# Fitting a small β-sheet to a MOSC domain

How does a small protein grip a surface made mostly of loops? Our site, on a bacterial MOSC domain-containing protein, mixes a short strand with loops that carry both greasy and charged side chains. Its polar groups are comfortable in water, and a binder that covers them has to make up for the water it displaces.

Here is the target: MMTLNPDSPLATLLATLPRAGRVDWIGLRPARDVPMLEVAQAVAHADGGLFGDRYAGRNGRRGLTLIQAEHLPAIAALAGHAQVGPATLRRNLVVSGIPLIALKGRRFRIGEVELEGIAPCDPCSRMEDALGPGGYNAMRGHGGLCARIVHGGTLRLGDAVLAL

And here is our starting minibinder, 70 residues long: MKKLKDGEIYVSKGDGYYIGLIKSEGSIYVIIQRLIKDESYFIYIKVPNEEVGREILEKIKEFLEELKKR

Predicted starting complex, target first:
Amino acid sequence: MMTLNPDSPLATLLATLPRAGRVDWIGLRPARDVPMLEVAQAVAHADGGLFGDRYAGRNGRRGLTLIQAEHLPAIAALAGHAQVGPATLRRNLVVSGIPLIALKGRRFRIGEVELEGIAPCDPCSRMEDALGPGGYNAMRGHGGLCARIVHGGTLRLGDAVLAL
Amino acid sequence: MKKLKDGEIYVSKGDGYYIGLIKSEGSIYVIIQRLIKDESYFIYIKVPNEEVGREILEKIKEFLEELKKR
């Protein structure tokens, strides 16, 4: 059987989230190799990206990139650093509280913006330059989530992140 | 027109373009952005202050409106 029974214990476990998430940090990528701009709000366009952000996804499949706040200390420790900032990892949003992996393949909302979790956001080779030798591997498995913007709107610091 | 607080953004949609202002870490940027076939093309212009930024934005809006008349 390829289809999960919606009433099974596994289906219930996969659907059950511990708490709503929160947007802790927002950044925009003005250009390749240019430092991110930290902002308090951003404007999301359906099937696109954030205004002022350099995105690189066909059909908007990488229109918004999120990283788990709770993973930042793990990445830093594995890369041999005391800490790592979200701008170094070049993700648009840092999200705490809600496990981002549970949003893969699922609709979710941040404030008024609706998204679909598409895929894990794998690190690119430039993370070796940003984090030092082994940095690419230090971020693997902790790179966060790539999402598509289904309904646009404004994202703000402190917005709740809720599965739909 | 309301002054931007740090981290705030103003966006205005034109015909085929988005234009706006961002304030980030005390710096003001004018942004002109166009979306072409799944790609975003844009420029960031760092300006000395919000007053200059708003003037540039208004002149760009005037120019875009003039192009519509052609």

Every structure and outcome I describe is a model's prediction, and none has been tested at the bench. Each mutant is made from the best design so far, the current lead, and compared with it.

## The first strand and the face of the sheet

We begin with Gly7Asn/Tyr29Phe. Binder Gly7 makes backbone hydrogen bonds with target Ala40 and Gln41, while binder Tyr29 rests on target Leu37. The mutant's predicted interaction loses strength against the current lead. Phe29 keeps its contact, but Asn7 loses the hydrogen bonds and neighboring Glu8 leaves target Gln41. I suspect position 7, though the pair cannot prove it.

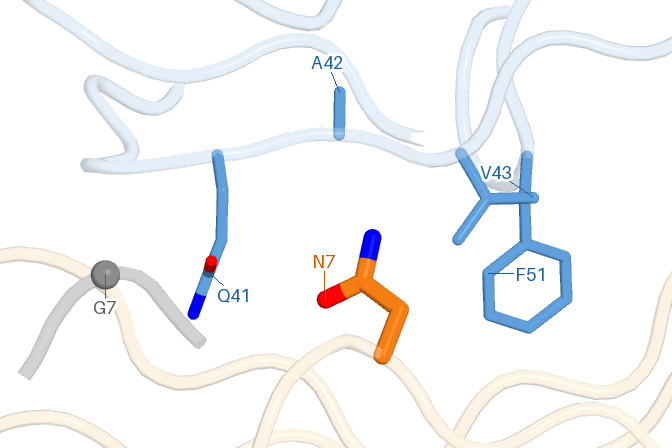
Gly7Asn, with the old binder laid onto the new pose, the old residue gray, the new one orange, and target Gln41, Ala42, Val43 and Phe51 blue. Dashes in these pictures mark polar contacts in a single prediction; a bond that most other predictions lack is treated as absent in the text.

Now take Ile31Phe/Phe42Asp. Binder Ile31, on strand three, touches target Phe51, and binder Phe42, on strand four, covers target Pro30, Gly52, Asp53 and Arg54. These edits are predicted to disfavor binding. Asp42 only grazes the target, and although Phe31 reaches target Phe51 and Gly52, binder Ile9 and Gln33 lose Phe51. Crowding could be responsible, as could an acid placed near target Asp53.

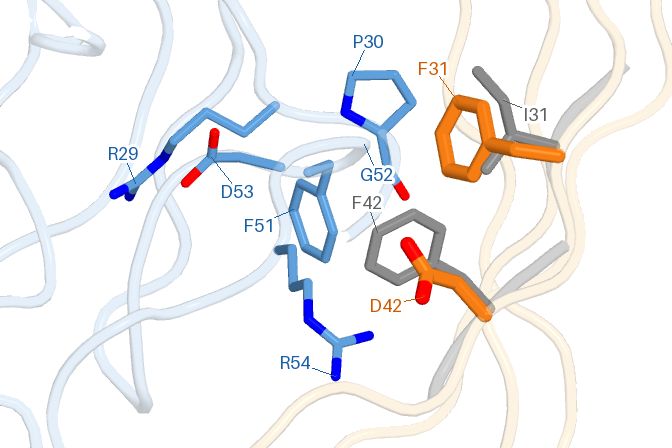
Ile31Phe/Phe42Asp beside target Pro30, Phe51, Gly52, Asp53 and Arg54.

Tyr18Val/Phe42Ile replaces that same phenylalanine and a strand-two tyrosine that lies against target His45 and Phe51. This mutant is expected to associate about as readily as the current lead, which stays. Val18 retains both partners, Ile42 retains target Gly52 and Arg54, and binder Gln33 and Leu35 add contacts. Neither ring seems indispensable.

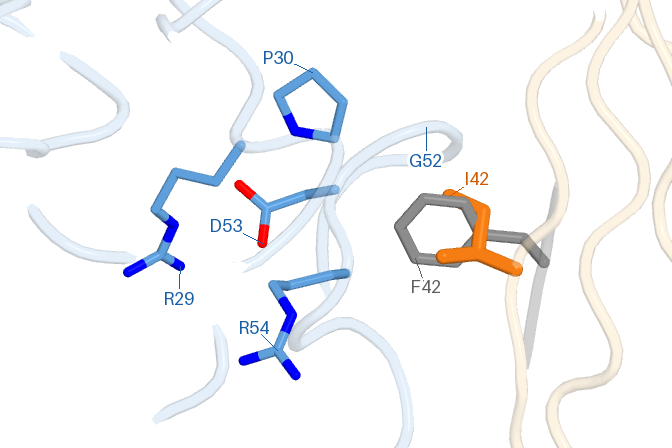
Phe42Ile with target Pro30, Gly52, Asp53 and Arg54.

Gly7Ser/Tyr18Lys/Phe42Arg changes the backbone-pairing glycine together with those two packing rings. When these edits enter the current lead, predicted binding is greatly weakened. No reliable pose emerges, so we have no contacts to read. Putting charges where rings once packed may be costly, but the glycine edit could matter too.

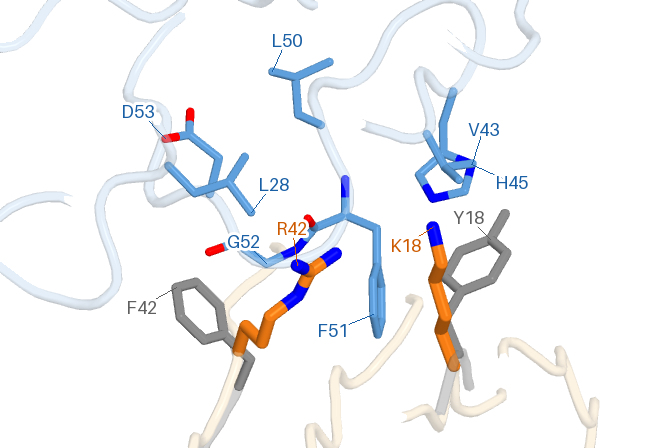
Tyr18Lys/Phe42Arg, laid onto the earlier design's pose, near target His45, Phe51, Gly52 and Asp53.

Ile9Val trims a strand-one residue that hydrogen-bonds through its backbone to target Gln41 and nestles against Gln41 and Phe51. Computed binding improves, and this mutant becomes the current lead. Val9 keeps the same partners, binder Ile22 now reaches target Phe51, and binder Tyr44 gives up target Leu37 and Gly52. Perhaps the sheet settles differently, but the contacts alone don't explain the gain.

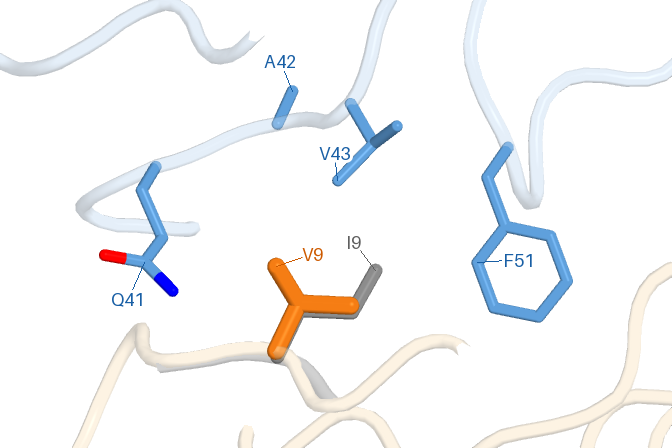
Ile9Val next to target Gln41, Ala42, Val43 and Phe51.

Consider Glu8Asp/Ser24Leu/Phe42Ile. Binder Glu8 leans on target Gln41, binder Ser24 touches target Leu37 and hydrogen-bonds to the Glu38 backbone, and binder Phe42 still covers the loop around target Gly52. The modelled interaction loses strength. Asp8 hardly reaches its partner, Leu24 lacks the bonding hydroxyl, Ile42 misses target Pro30, and binder Gly7 loses its backbone pairing. Since Ile42 was tolerated earlier, the other edits look more suspect.

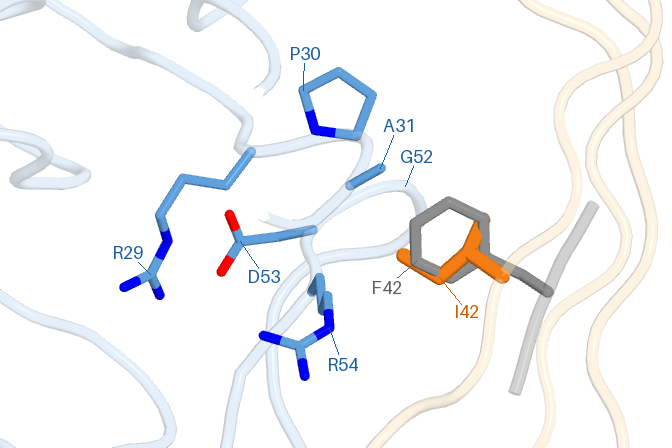
Phe42Ile among target Pro30, Ala31, Gly52, Asp53 and Arg54.

Gly7Leu/Tyr18Phe/Asp38Ser alters the paired glycine, the tyrosine on target His45 and Phe51, and a loop aspartate that skims target Tyr55 and Gly57 through Asn59. In the model, the combination strongly disfavors binding. Phe18 preserves its packing and Ser38 stays peripheral. Leu7 still bonds to target Gln41, but the backbone pairing is gone, and binder Glu8, Val9 and Val11 each shed a contact. A displaced first strand seems the likely cause.

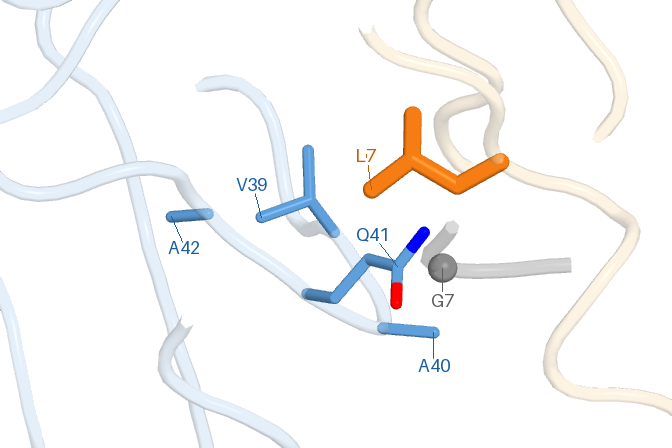
Gly7Leu, with the old binder laid onto the new pose, beside target Val39, Ala40, Gln41 and Ala42.

## The hydrophobic center and its flanks

Ile22Ser edits a binder residue on strand two that now sits against target Phe51. The mutant is predicted to associate far less readily than the current lead, and it finds no convincing pose. A small polar side chain probably leaves a gap in the greasy packing that supports the interface, or the binder's own fold.

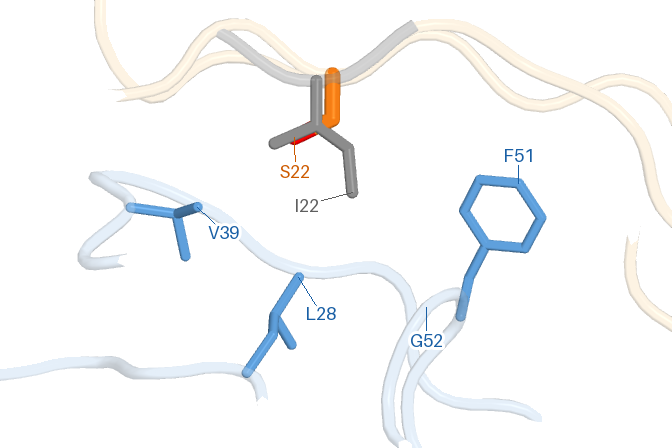
Ile22Ser with target Leu28, Val39, Phe51 and Gly52.

Asp38Gly/Phe42Val pairs the binder's loosely touching loop aspartate with its ring over target Pro30 and Gly52 through Arg54. With these introduced, predicted binding is improved, and we carry both forward. Gly38 remains at the fringe and Val42 contacts just target Gly52, but binder Tyr44 recovers its packing on target Leu37 and Gly52 and its hydrogen bond to the Gly52 backbone. A smaller neighbor or a more flexible loop may let the tyrosine settle.

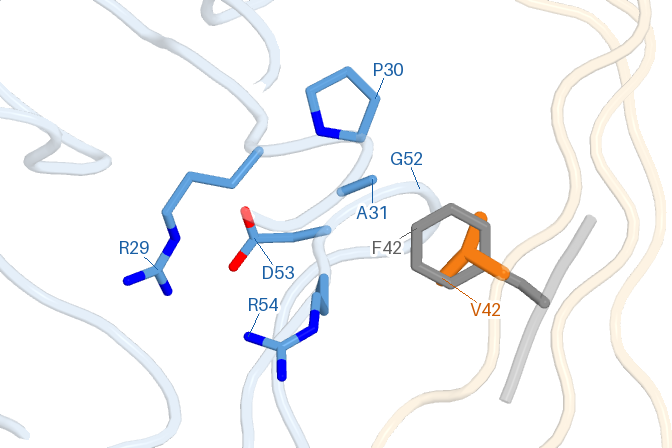
Phe42Val facing target Pro30, Gly52, Asp53 and Arg54.

Val9Ile restores the original residue where the binder meets target Gln41 and Phe51. Computed binding deteriorates versus the current lead. The contacts are unchanged and offer no explanation, but valine has now been preferred in two backgrounds, which suggests a subtle matter of fit.

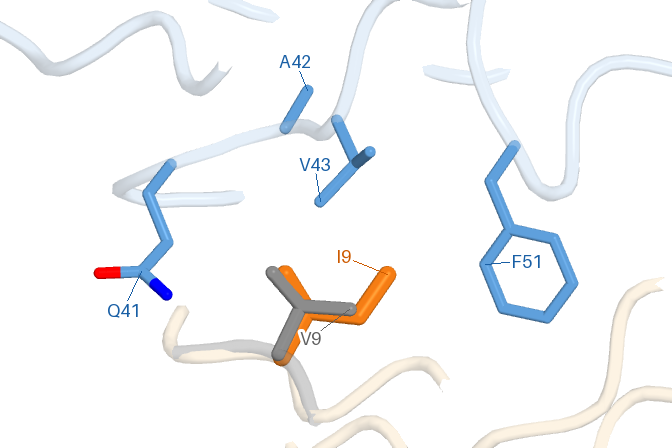
Val9Ile alongside target Gln41, Ala42, Val43 and Phe51.

Ser24Tyr/Ile31Leu replaces the serine bonded to the backbone of target Glu38 and the isoleucine on target Phe51 and Gly52. The predicted interaction loses a great deal of strength. Tyr24 touches target Leu37 without making the hydrogen bond, Leu31 keeps only target Phe51, and the binder's first strand loosens. Tyrosine has a hydroxyl too, but presumably holds it too far out to stand in for serine.

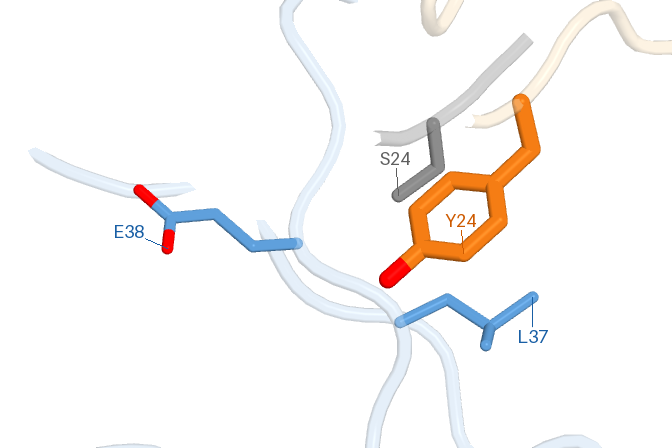
Ser24Tyr near target Leu37 and Glu38.

Ser24Tyr/Val42Glu combines that serine edit with a change to the valine on target Gly52. The pair is expected to disfavor binding heavily, and no dependable pose results. Bulk at binder position 24 is again a suspect, as is repulsion between Glu42 and target Asp53, and we cannot separate them.

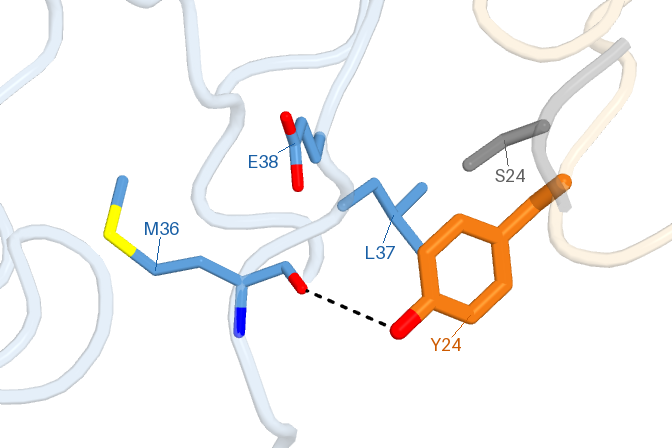
Ser24Tyr with target Met36, Leu37 and Glu38.

Gly7Ala adds just a methyl group where the binder's backbone pairs with target Ala40 and Gln41. The modelled mutant associates less readily than the current lead. The hydrogen bonds disappear, binder Glu8 and Val9 stop packing against target Gln41, and binder Val11 leaves target Val43. Here position 7 is isolated, and I infer that the pairing needs glycine's small size or its backbone freedom.

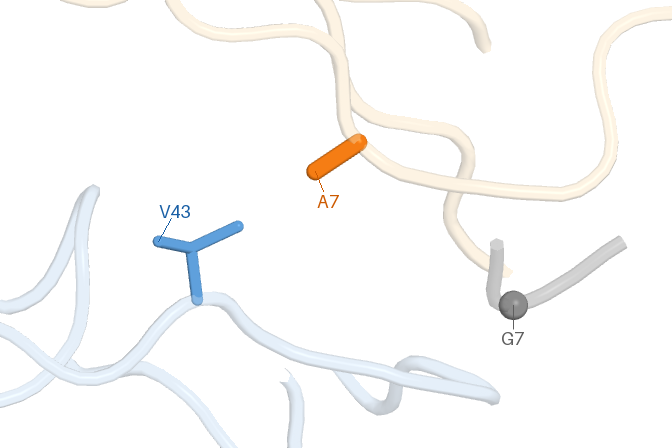
Gly7Ala, with the old binder laid onto the new pose, near target Val43.

## The acidic rim and the target's loops

In Glu25Lys/Ile31Val/Glu62Lys, binder Glu25 starts in a loop near the like charge of target Glu38. Binder Ile31 lies on target Phe51 and Gly52, and Glu62, in the binder's helix, has no lasting target contact. When these edits are introduced, predicted binding is improved, and all three join the current lead. Lys25 forms a salt bridge with target Glu38, while Val31 holds on to target Phe51. Turning repulsion into attraction is the natural explanation, although no mutant tests it alone.

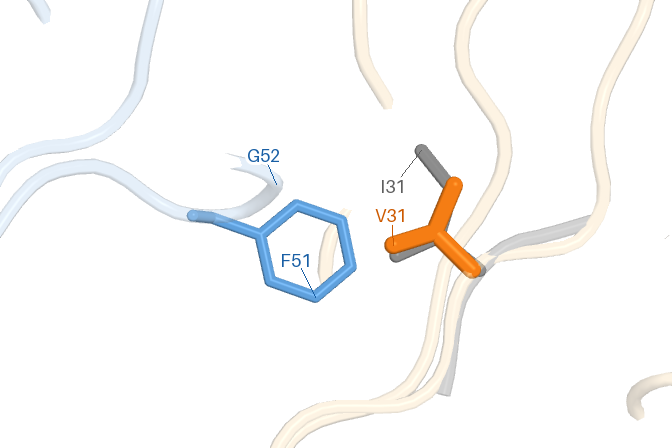
Ile31Val beside target Phe51 and Gly52.

Lys25Thr/Tyr44Met changes that bridging lysine and the strand-four tyrosine on target Pro30, Leu37 and Gly52. Modelled binding deteriorates. Thr25 merely brushes target Glu38, and Met44 keeps target Pro30 and Leu37 but loses Gly52, hydrogen bond included. Either missing polar interaction could account for the decline.

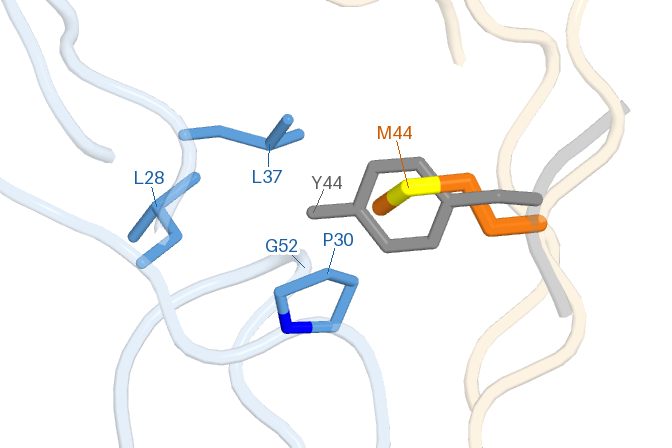
Tyr44Met among target Leu28, Pro30, Leu37 and Gly52.

Ile22Leu/Lys37Arg involves the binder isoleucine on target Phe51 and a loop lysine that scarcely reaches target Arg58. The predicted interaction keeps about the same strength, so the current lead stands. Leu22 switches to target Leu28, Arg37 grazes target Asn59, and binder Ser24 and Tyr29 lose target Leu37. Set beside the serine result, this suggests that position 22 needs hydrophobic bulk more than one particular partner.

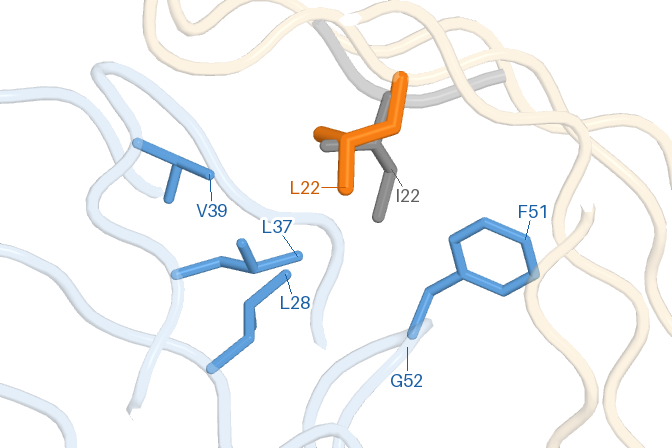
Ile22Leu with target Leu28, Leu37, Val39 and Phe51.

Leu35Ile/Arg54Met edits a strand-three leucine in faint contact with target Gly48, plus the binder's own Arg54, a helix residue with no steady partner on the target. These edits are predicted to favor binding, and both are kept. Ile35 now lies against target Asp47, while Met54 still has no steady contact. The branched isoleucine may suit the strand and the rim better, though an indirect effect from the helix is possible.

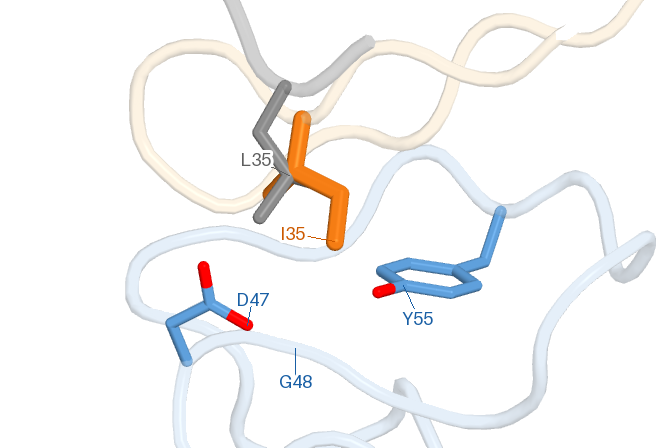
Leu35Ile near target Asp47, Gly48 and Tyr55.

Val42Tyr puts a ring where the binder's valine now touches target Pro30, Gly52 and Arg54. The mutant is expected to associate less readily than the current lead. Tyr42 packs broadly and hydrogen-bonds to the backbone of target Leu50 and Gly52, yet binder Gln33 and Ser40 lose their bonds to the backbone of target Asp53. The ring apparently costs its neighbors more than it contributes.

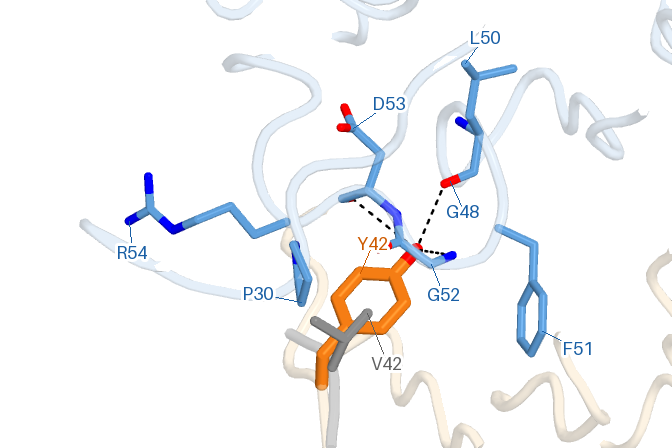
Val42Tyr beside target Leu50, Phe51, Gly52, Asp53 and Arg54.

Asp6Ser/Tyr44Asp changes a binder loop residue that lightly touches target Ala40, and the tyrosine spanning target Pro30, Leu37 and Gly52. With both introduced, computed binding is weakened. Ser6 stays marginal, while Asp44 retains only a glancing contact with target Pro30. Losing the tyrosine's packing and hydrogen bond is the likeliest reason.

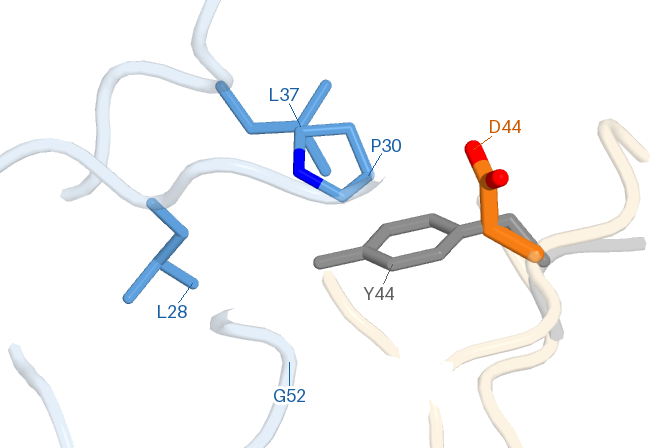
Tyr44Asp with target Leu28, Pro30, Leu37 and Gly52.

## The whole interface

The best design carries Ile9Val/Glu25Lys/Ile31Val/Leu35Ile/Asp38Gly/Phe42Val/Arg54Met/Glu62Lys. It is predicted to bind far better than the starting design, with a confidently modelled interface.

Here is its sequence: MKKLKDGEVYVSKGDGYYIGLIKSKGSIYVVIQRIIKGESYVIYIKVPNEEVGMEILEKIKKFLEELKKR

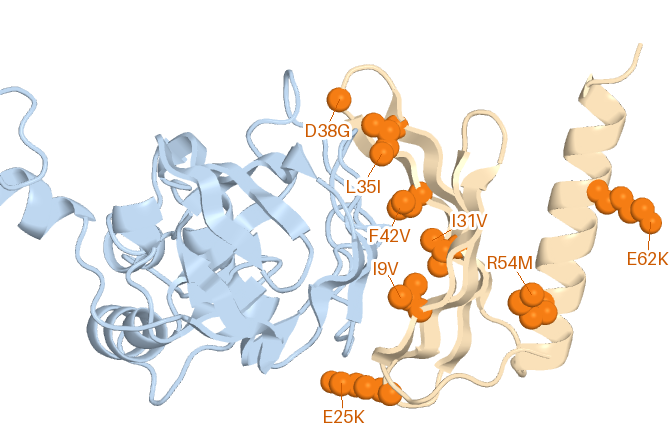
The final complex, with the target pale blue, the binder pale orange and the side chains that differ from the start as orange spheres.

So what does this target want? The predictions favor glycine at binder position 7, pairing with the backbone of target Ala40 and Gln41. Around target Phe51 they favor a bed of aliphatic binder side chains, with valine at 9, 11 and 31 and isoleucine at 22, where leucine also seems acceptable. Binder Tyr18 and Ile35 extend that surface toward target Asp47.

Near target Leu37 and Glu38, the favored binder has a small hydrogen-bonding serine at 24 and a positive lysine at 25. Over target Pro30 and Gly52, it has a compact valine at 42 and a tyrosine at 44 that both packs and bonds, while its Gln33 and Ser40 hold the backbone of the target loop.

The predictions argue against a side chain at binder position 7, a small polar residue at 22 and tyrosine at 42. Less certainly, because those edits came in combinations, they discourage bulk at 24 or 31, an acid at 25 or 44, and either charge at 42.